Biochemist: The target is an ASCH domain-containing protein from Micrococcales, with this sequence: MQQVGFAEGYFDAVSVGTKATTVRWKENIAPGAARFVFGARSLRGRVESVTSHAAATLTAEQADAPPGTDMREFVEALRRNYYAEMPDDAVVEVVRFVVERDDENSG

The starting minibinder is: QELLEFEFTPNMTIEELIELAREVYDNDPSLEELREVYKYVMFYFEINGDRFDDNPKAKELEYYARKLFKLIVRRLNQ

Here is the predicted structure of the unmutated complex.
Amino acid sequence: MQQVGFAEGYFDAVSVGTKATTVRWKENIAPGAARFVFGARSLRGRVESVTSHAAATLTAEQADAPPGTDMREFVEALRRNYYAEMPDDAVVEVVRFVVERDDENSG
Amino acid sequence: QELLEFEFTPNMTIEELIELAREVYDNDPSLEELREVYKYVMFYFEINGDRFDDNPKAKELEYYARKLFKLIVRRLNQ
């Protein structure tokens, strides 16, 4: 089962579906079952789709980013924070996912 | 009638974002307003991750993120 890592602070947002998209580079993520890892905690779920986009033309809508986001700055932040060797002509993957809940007892 | 209007920009300071989150939280927001502001706050953390290591306001923004999250959960349970 593939593991998809996130910073610890995203656990809540992923758990309620507010964050259901992540942009990755060269992480070899594929549709199917996945474990989403947030430091010491994890959530089970699945990757529903992976679509490839040129980093240079990635739109806010494609990345599920807030309207008005400067996508050149977004890509620079990805490079700076996570992928120091990502070239200007990189192809990035937009990963859409869902979380499964084992304890859904609400009715 | 007019919805609460707020503008999210990538160049918003952490102080401005904290104030926006507080203003939305305090003004009986709709679920859509909550989700939008919360998404923006979480995205702001994503873009500025390294910069927050040196910013003492990061804990305050995280506090408001948690308040927004709790309201979202309440509205989803209705």

How does it sit?

Structural biologist: Mostly on its second helix. Binder Y38, K39, M42 and E46 meet the target around Y10, A13, T18 and K19, while K39, Y40, F43 and I47 reach its stretch from D64 to N81. Binder P10 and F69 add contacts from a loop and the third helix. All these structures and outcomes are model predictions, and experiments might disagree.

Biochemist: Binder F69 rests against target D12 and V16. Would F69K help or hurt?

Structural biologist: Hurt, in the prediction. No reliable pose emerges, perhaps because lysine covers the nonpolar V16 less well than a ring does.

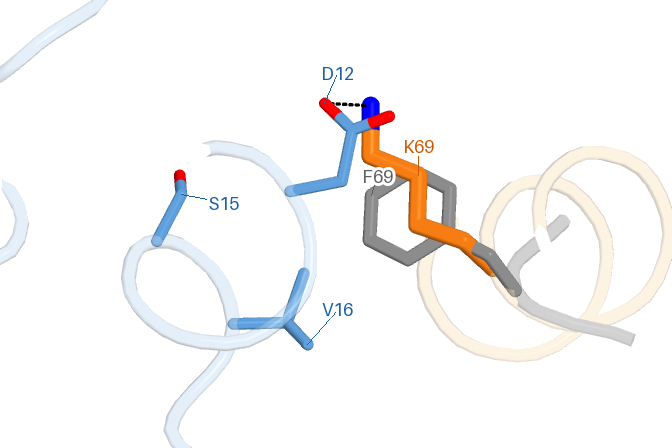
F69K near target D12, S15 and V16, with the old side chain gray, the new one orange and target residues blue. The close-ups each come from a single predicted structure, whose polar contacts are dashed; the description keeps to bonds found in a majority of the models.

Biochemist: Binder I47 packs against target F74 and A77, and its backbone hydrogen-bonds to N81. Where does I47T stand?

Structural biologist: Behind the current lead in predicted binding, with its placement uncertain. Smaller, more polar threonine probably suits that greasy patch poorly.

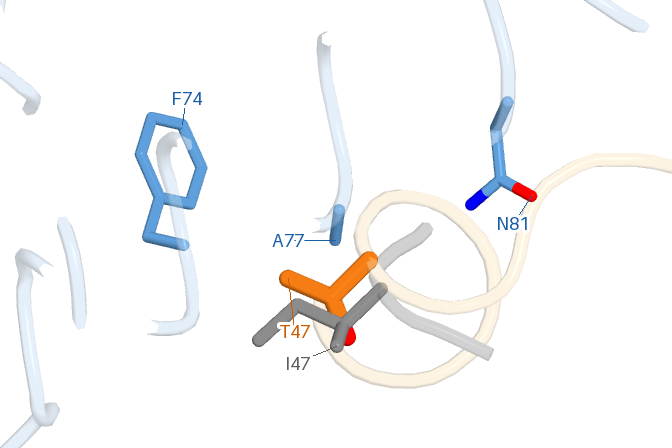
I47T beside target F74, A77 and N81.

Biochemist: Binder K39 touches target T18 and holds D64 through a salt bridge and a hydrogen bond to its backbone. Does K39Q improve affinity?

Structural biologist: No, predicted affinity drops, and the pose is unsettled. Glutamine can hydrogen-bond, but the missing positive charge likely matters.

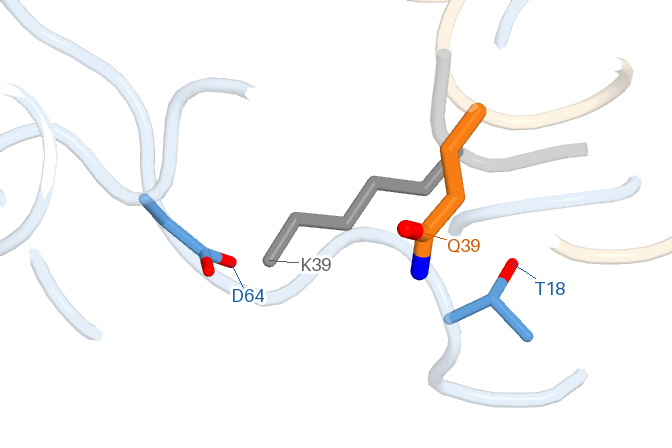
K39Q with target T18 and D64.

Biochemist: Next come K39V, Y40R, F43M and F45L together. Besides K39's contacts, Y40 lies on target P66, F43 on A65, P66, T69 and F74, and F45 grazes Y10. Help or hurt?

Structural biologist: They are predicted to hurt, leaving no dependable pose. A salt bridge and three aromatic rings go at once, so I can't apportion blame.

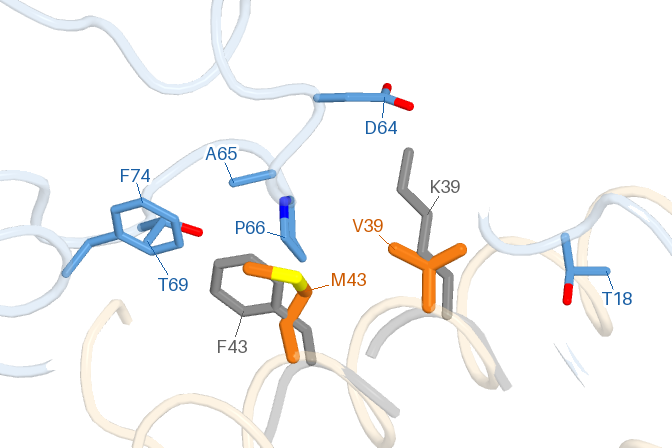
F43M and K39V with target T18, D64, A65, P66, T69 and F74.

Biochemist: Where does F43L alone stand, changing that ring between target P66 and F74?

Structural biologist: Behind in the modelling, with no clear placement. Leucine is hydrophobic too, so shape may matter here more than greasiness alone.

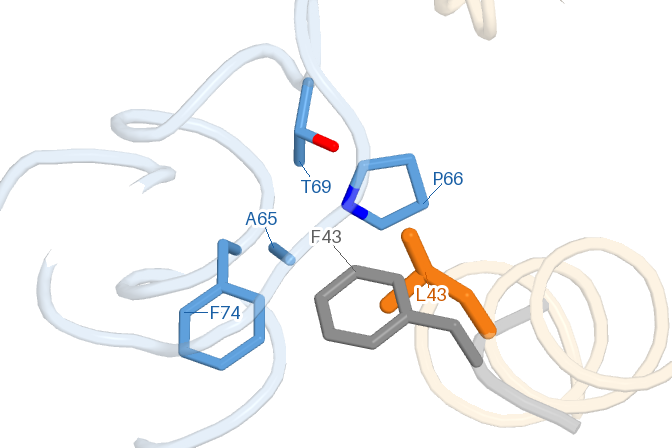
F43L among target A65, P66, T69 and F74.

Biochemist: Binder P10 touches target G68. Does affinity improve with P10T plus Y40A, F43H and F69D, at the packing positions we've discussed?

Structural biologist: No, it is expected to fall, and the pose is unreliable. Nonpolar surface shrinks, and the new aspartate could repel target D12, but these effects aren't separated.

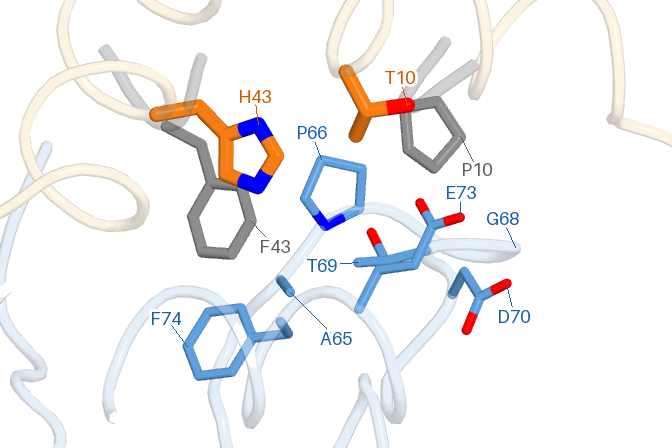
F43H and P10T with target A65, P66, G68, T69, D70, E73 and F74.

Biochemist: R66, in the binder's third helix, has no steady target contact. Would R66K help or hurt?

Structural biologist: Help, by the prediction, so this design becomes the current lead. Lysine makes no steady contact either, leaving the gain unexplained.

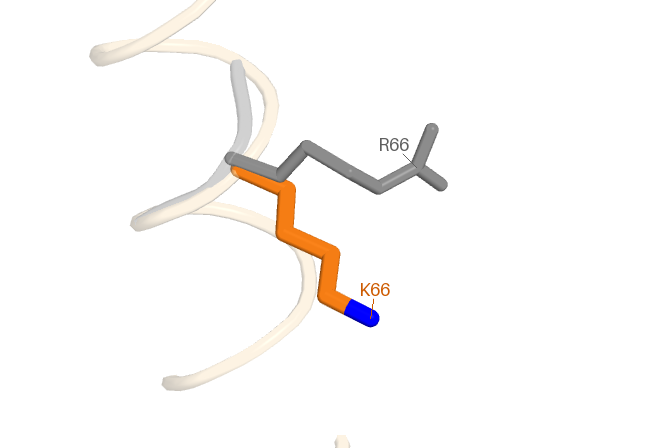
R66K, with no target residue close enough to draw.

Biochemist: Now F43K, R51K, F69K and L76E. Binder R51 is near the like-charged target R80, L76 joins F69 on target V16, and F43 sits by P66 and F74. Where does this stand?

Structural biologist: Far behind in predicted binding, without a trustworthy pose. Charging three hydrophobic contact residues together is a plausible cause, though none is isolated.

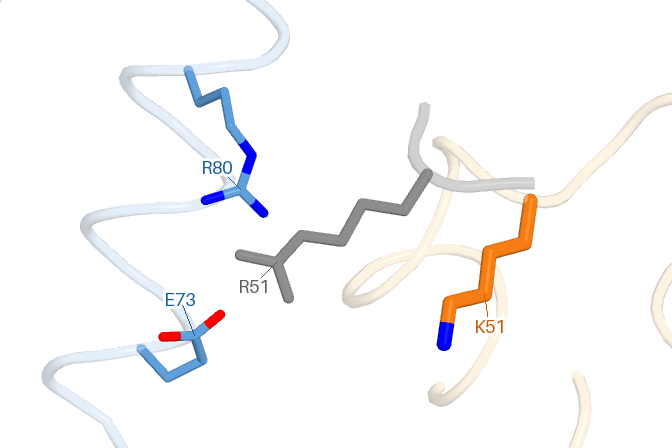
R51K near target E73 and R80, with the variant laid onto the earlier design's pose.

Biochemist: Binder Y38 packs against target A13 and T18. Does Y38W improve affinity?

Structural biologist: No, computed affinity drops sharply, and placement becomes uncertain. The larger indole may not fit against that stretch.

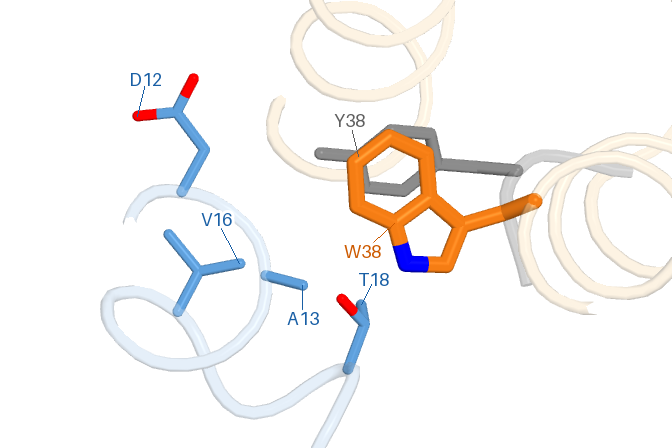
Y38W beside target D12, A13, V16 and T18.

Biochemist: Binder D50, in a loop, forms a salt bridge with target R80. Would D50S help or hurt?

Structural biologist: Neither, really, in the prediction, so D50 stays. Serine loses the bridge and only brushes target N81, suggesting the charge pair is dispensable in this design.

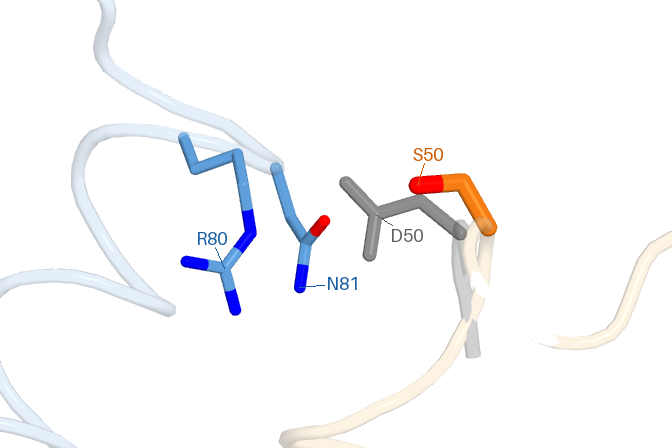
D50S with target R80 and N81.

Biochemist: N48, in the binder's second helix, has no steady contact. Where does N48Y stand?

Structural biologist: Far ahead in predicted binding, and it becomes the current lead. The tyrosine only skims target E73, but other contacts shift. Binder P10 gains target D70, M42 gains K19 and E46 gains F74, while F43 loses T69. I'd infer that the helix seats better, since the ring's own contact explains little.

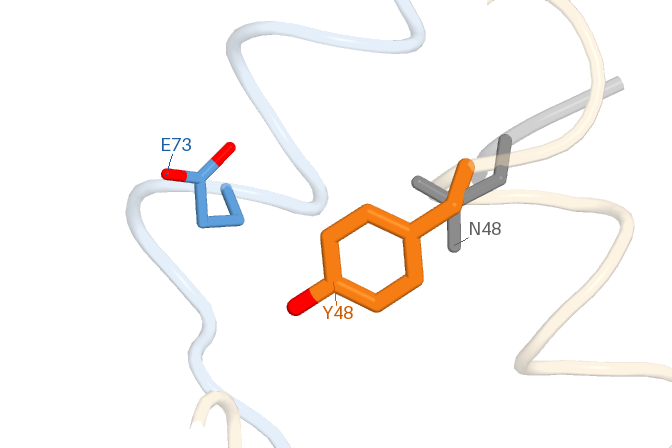
N48Y near target E73.

Biochemist: Binder D50 now packs against target N81 as well as pairing with R80. Does D50E improve affinity?

Structural biologist: No, predicted affinity falls a long way. Glutamate keeps the bridge and packs against R80, but the N81 contact goes, as does binder M42's contact with target K19. Given that serine was tolerated earlier, the extra length may be the trouble.

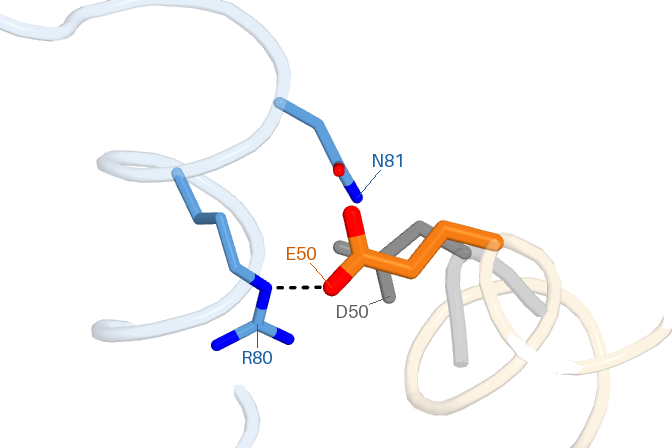
D50E with target R80 and N81.

Biochemist: Would F69K help or hurt in this lead, where the ring still lies on target D12 and V16?

Structural biologist: Hurt badly, the model says. Lysine keeps both contacts and forms a salt bridge with D12, and binder Y38 gains a hydrogen bond to the target's A13 backbone. But binder L76 loses target V16, and P10 loses D70. The new polar bonds apparently can't replace hydrophobic cover over V16.

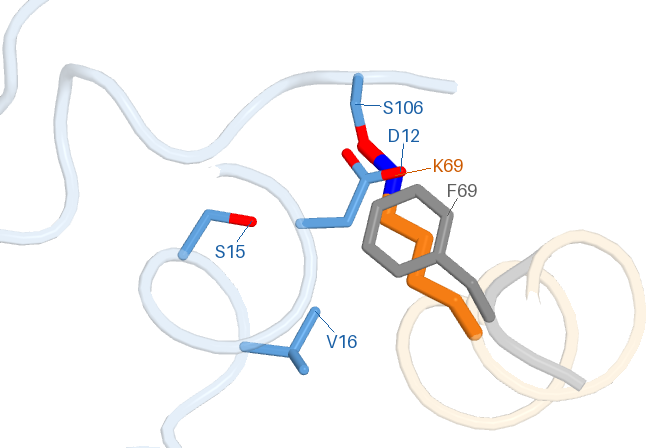
F69K with target D12, S15, V16 and S106.

Biochemist: Binder F43 now touches target A65, P66 and F74. Where does F43E stand?

Structural biologist: Behind the current lead, as computed. Glutamate keeps P66 and F74 but loses A65. Binder D50 gains packing on target R80, while M42 loses K19 and E46 loses F74. In this design, glutamate seems to support the surrounding packing less well.

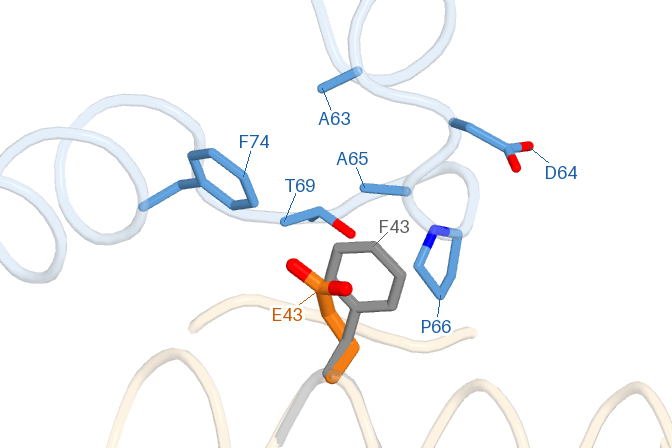
F43E among target A63, D64, A65, P66, T69 and F74.

Biochemist: Next are E5K, E19K, M42V and R51K. Binder E5 and E19 make no steady contacts, M42 touches target Y10, A13 and K19, and R51 pairs with target E73 while lying near R80. Does affinity improve?

Structural biologist: Yes, predicted affinity improves, and all four carry forward. The binder's new K5 and K19 have no steady contacts, and V42 keeps only target A13. K51 loses the bridge but stays near R80, and P10 loses target D70. Those losses don't explain a gain. The more positive binder may suit this acidic target, but no single mutation earns the credit.

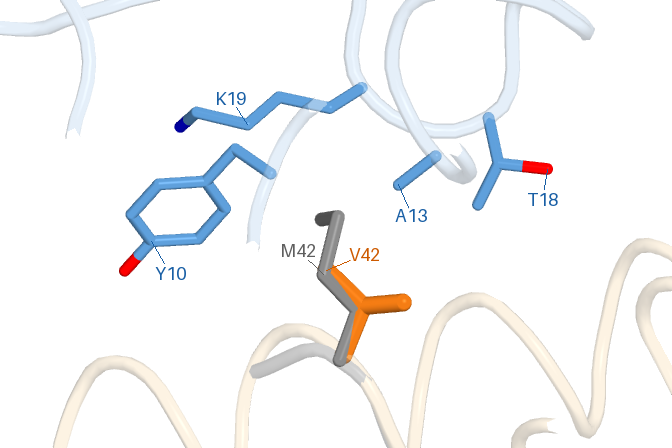
M42V with target Y10, A13, T18 and K19.

Biochemist: In this lead, F43 still rests on target A65, P66 and F74. Would F43E help or hurt here?

Structural biologist: Neither, really; predicted binding is about level, so F43 stays. Glutamate now keeps all three contacts, though binder E46 loses target F74. The added positive charge may accommodate it, so this position's preference seems to depend on the rest of the binder.

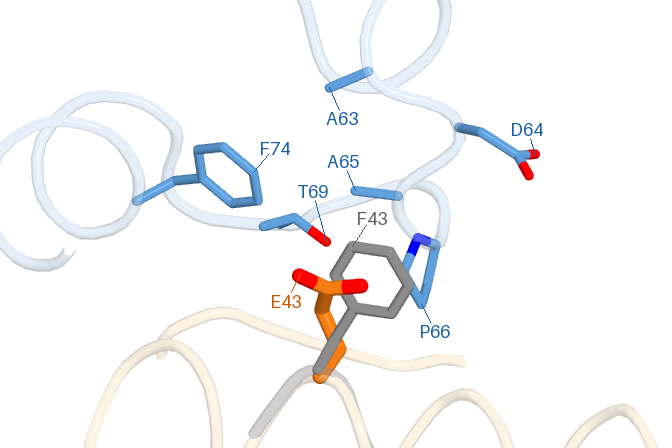
F43E in the current lead, with target A63, D64, A65, P66, T69 and F74.

Biochemist: Which design is best overall?

Structural biologist: The one carrying E5K, E19K, M42V, N48Y, R51K and R66K. It is predicted to bind far better than the start, with a confidently modelled interface: QELLKFEFTPNMTIEELIKLAREVYDNDPSLEELREVYKYVVFYFEIYGDKFDDNPKAKELEYYAKKLFKLIVRRLNQ

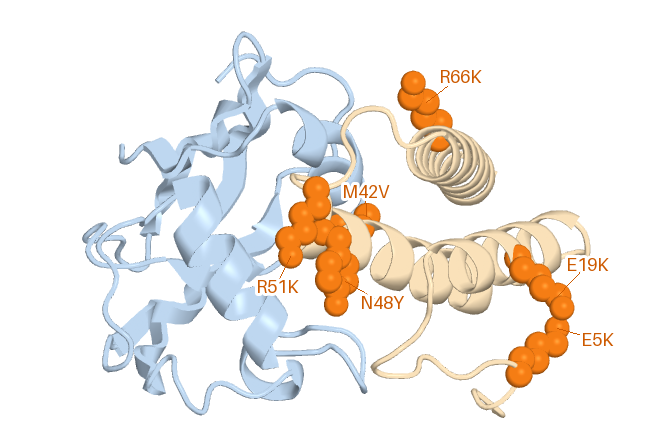
The whole final complex, with the target pale blue, the binder pale orange and side chains that differ from the start as orange spheres.

Biochemist: So what does this target want from a binder?

Structural biologist: The predictions favor a second helix with tyrosine at 38 against target A13 and T18, a positive K39 for target D64, and hydrophobic I47 against target F74. Binder Y40 and F43 cover target P66, with phenylalanine the safest choice at 43, although glutamate can match it in one setting. Binder E46 pairs with target K19, and R35 hydrogen-bonds to the backbone of target V16, though neither is varied here.

From the third helix, they favor hydrophobic cover over V16, supplied by F69, I72 and L76. They also favor Y48, K66 and the combination of K5, K19, V42 and K51, for reasons direct contacts hardly reveal, and a short side chain at 50.

They argue against tryptophan at 38, glutamine at 39, leucine at 43, threonine at 47, glutamate at 50 and lysine at 69. Those last two show that a salt bridge is no guarantee of better predicted binding when packing elsewhere is lost.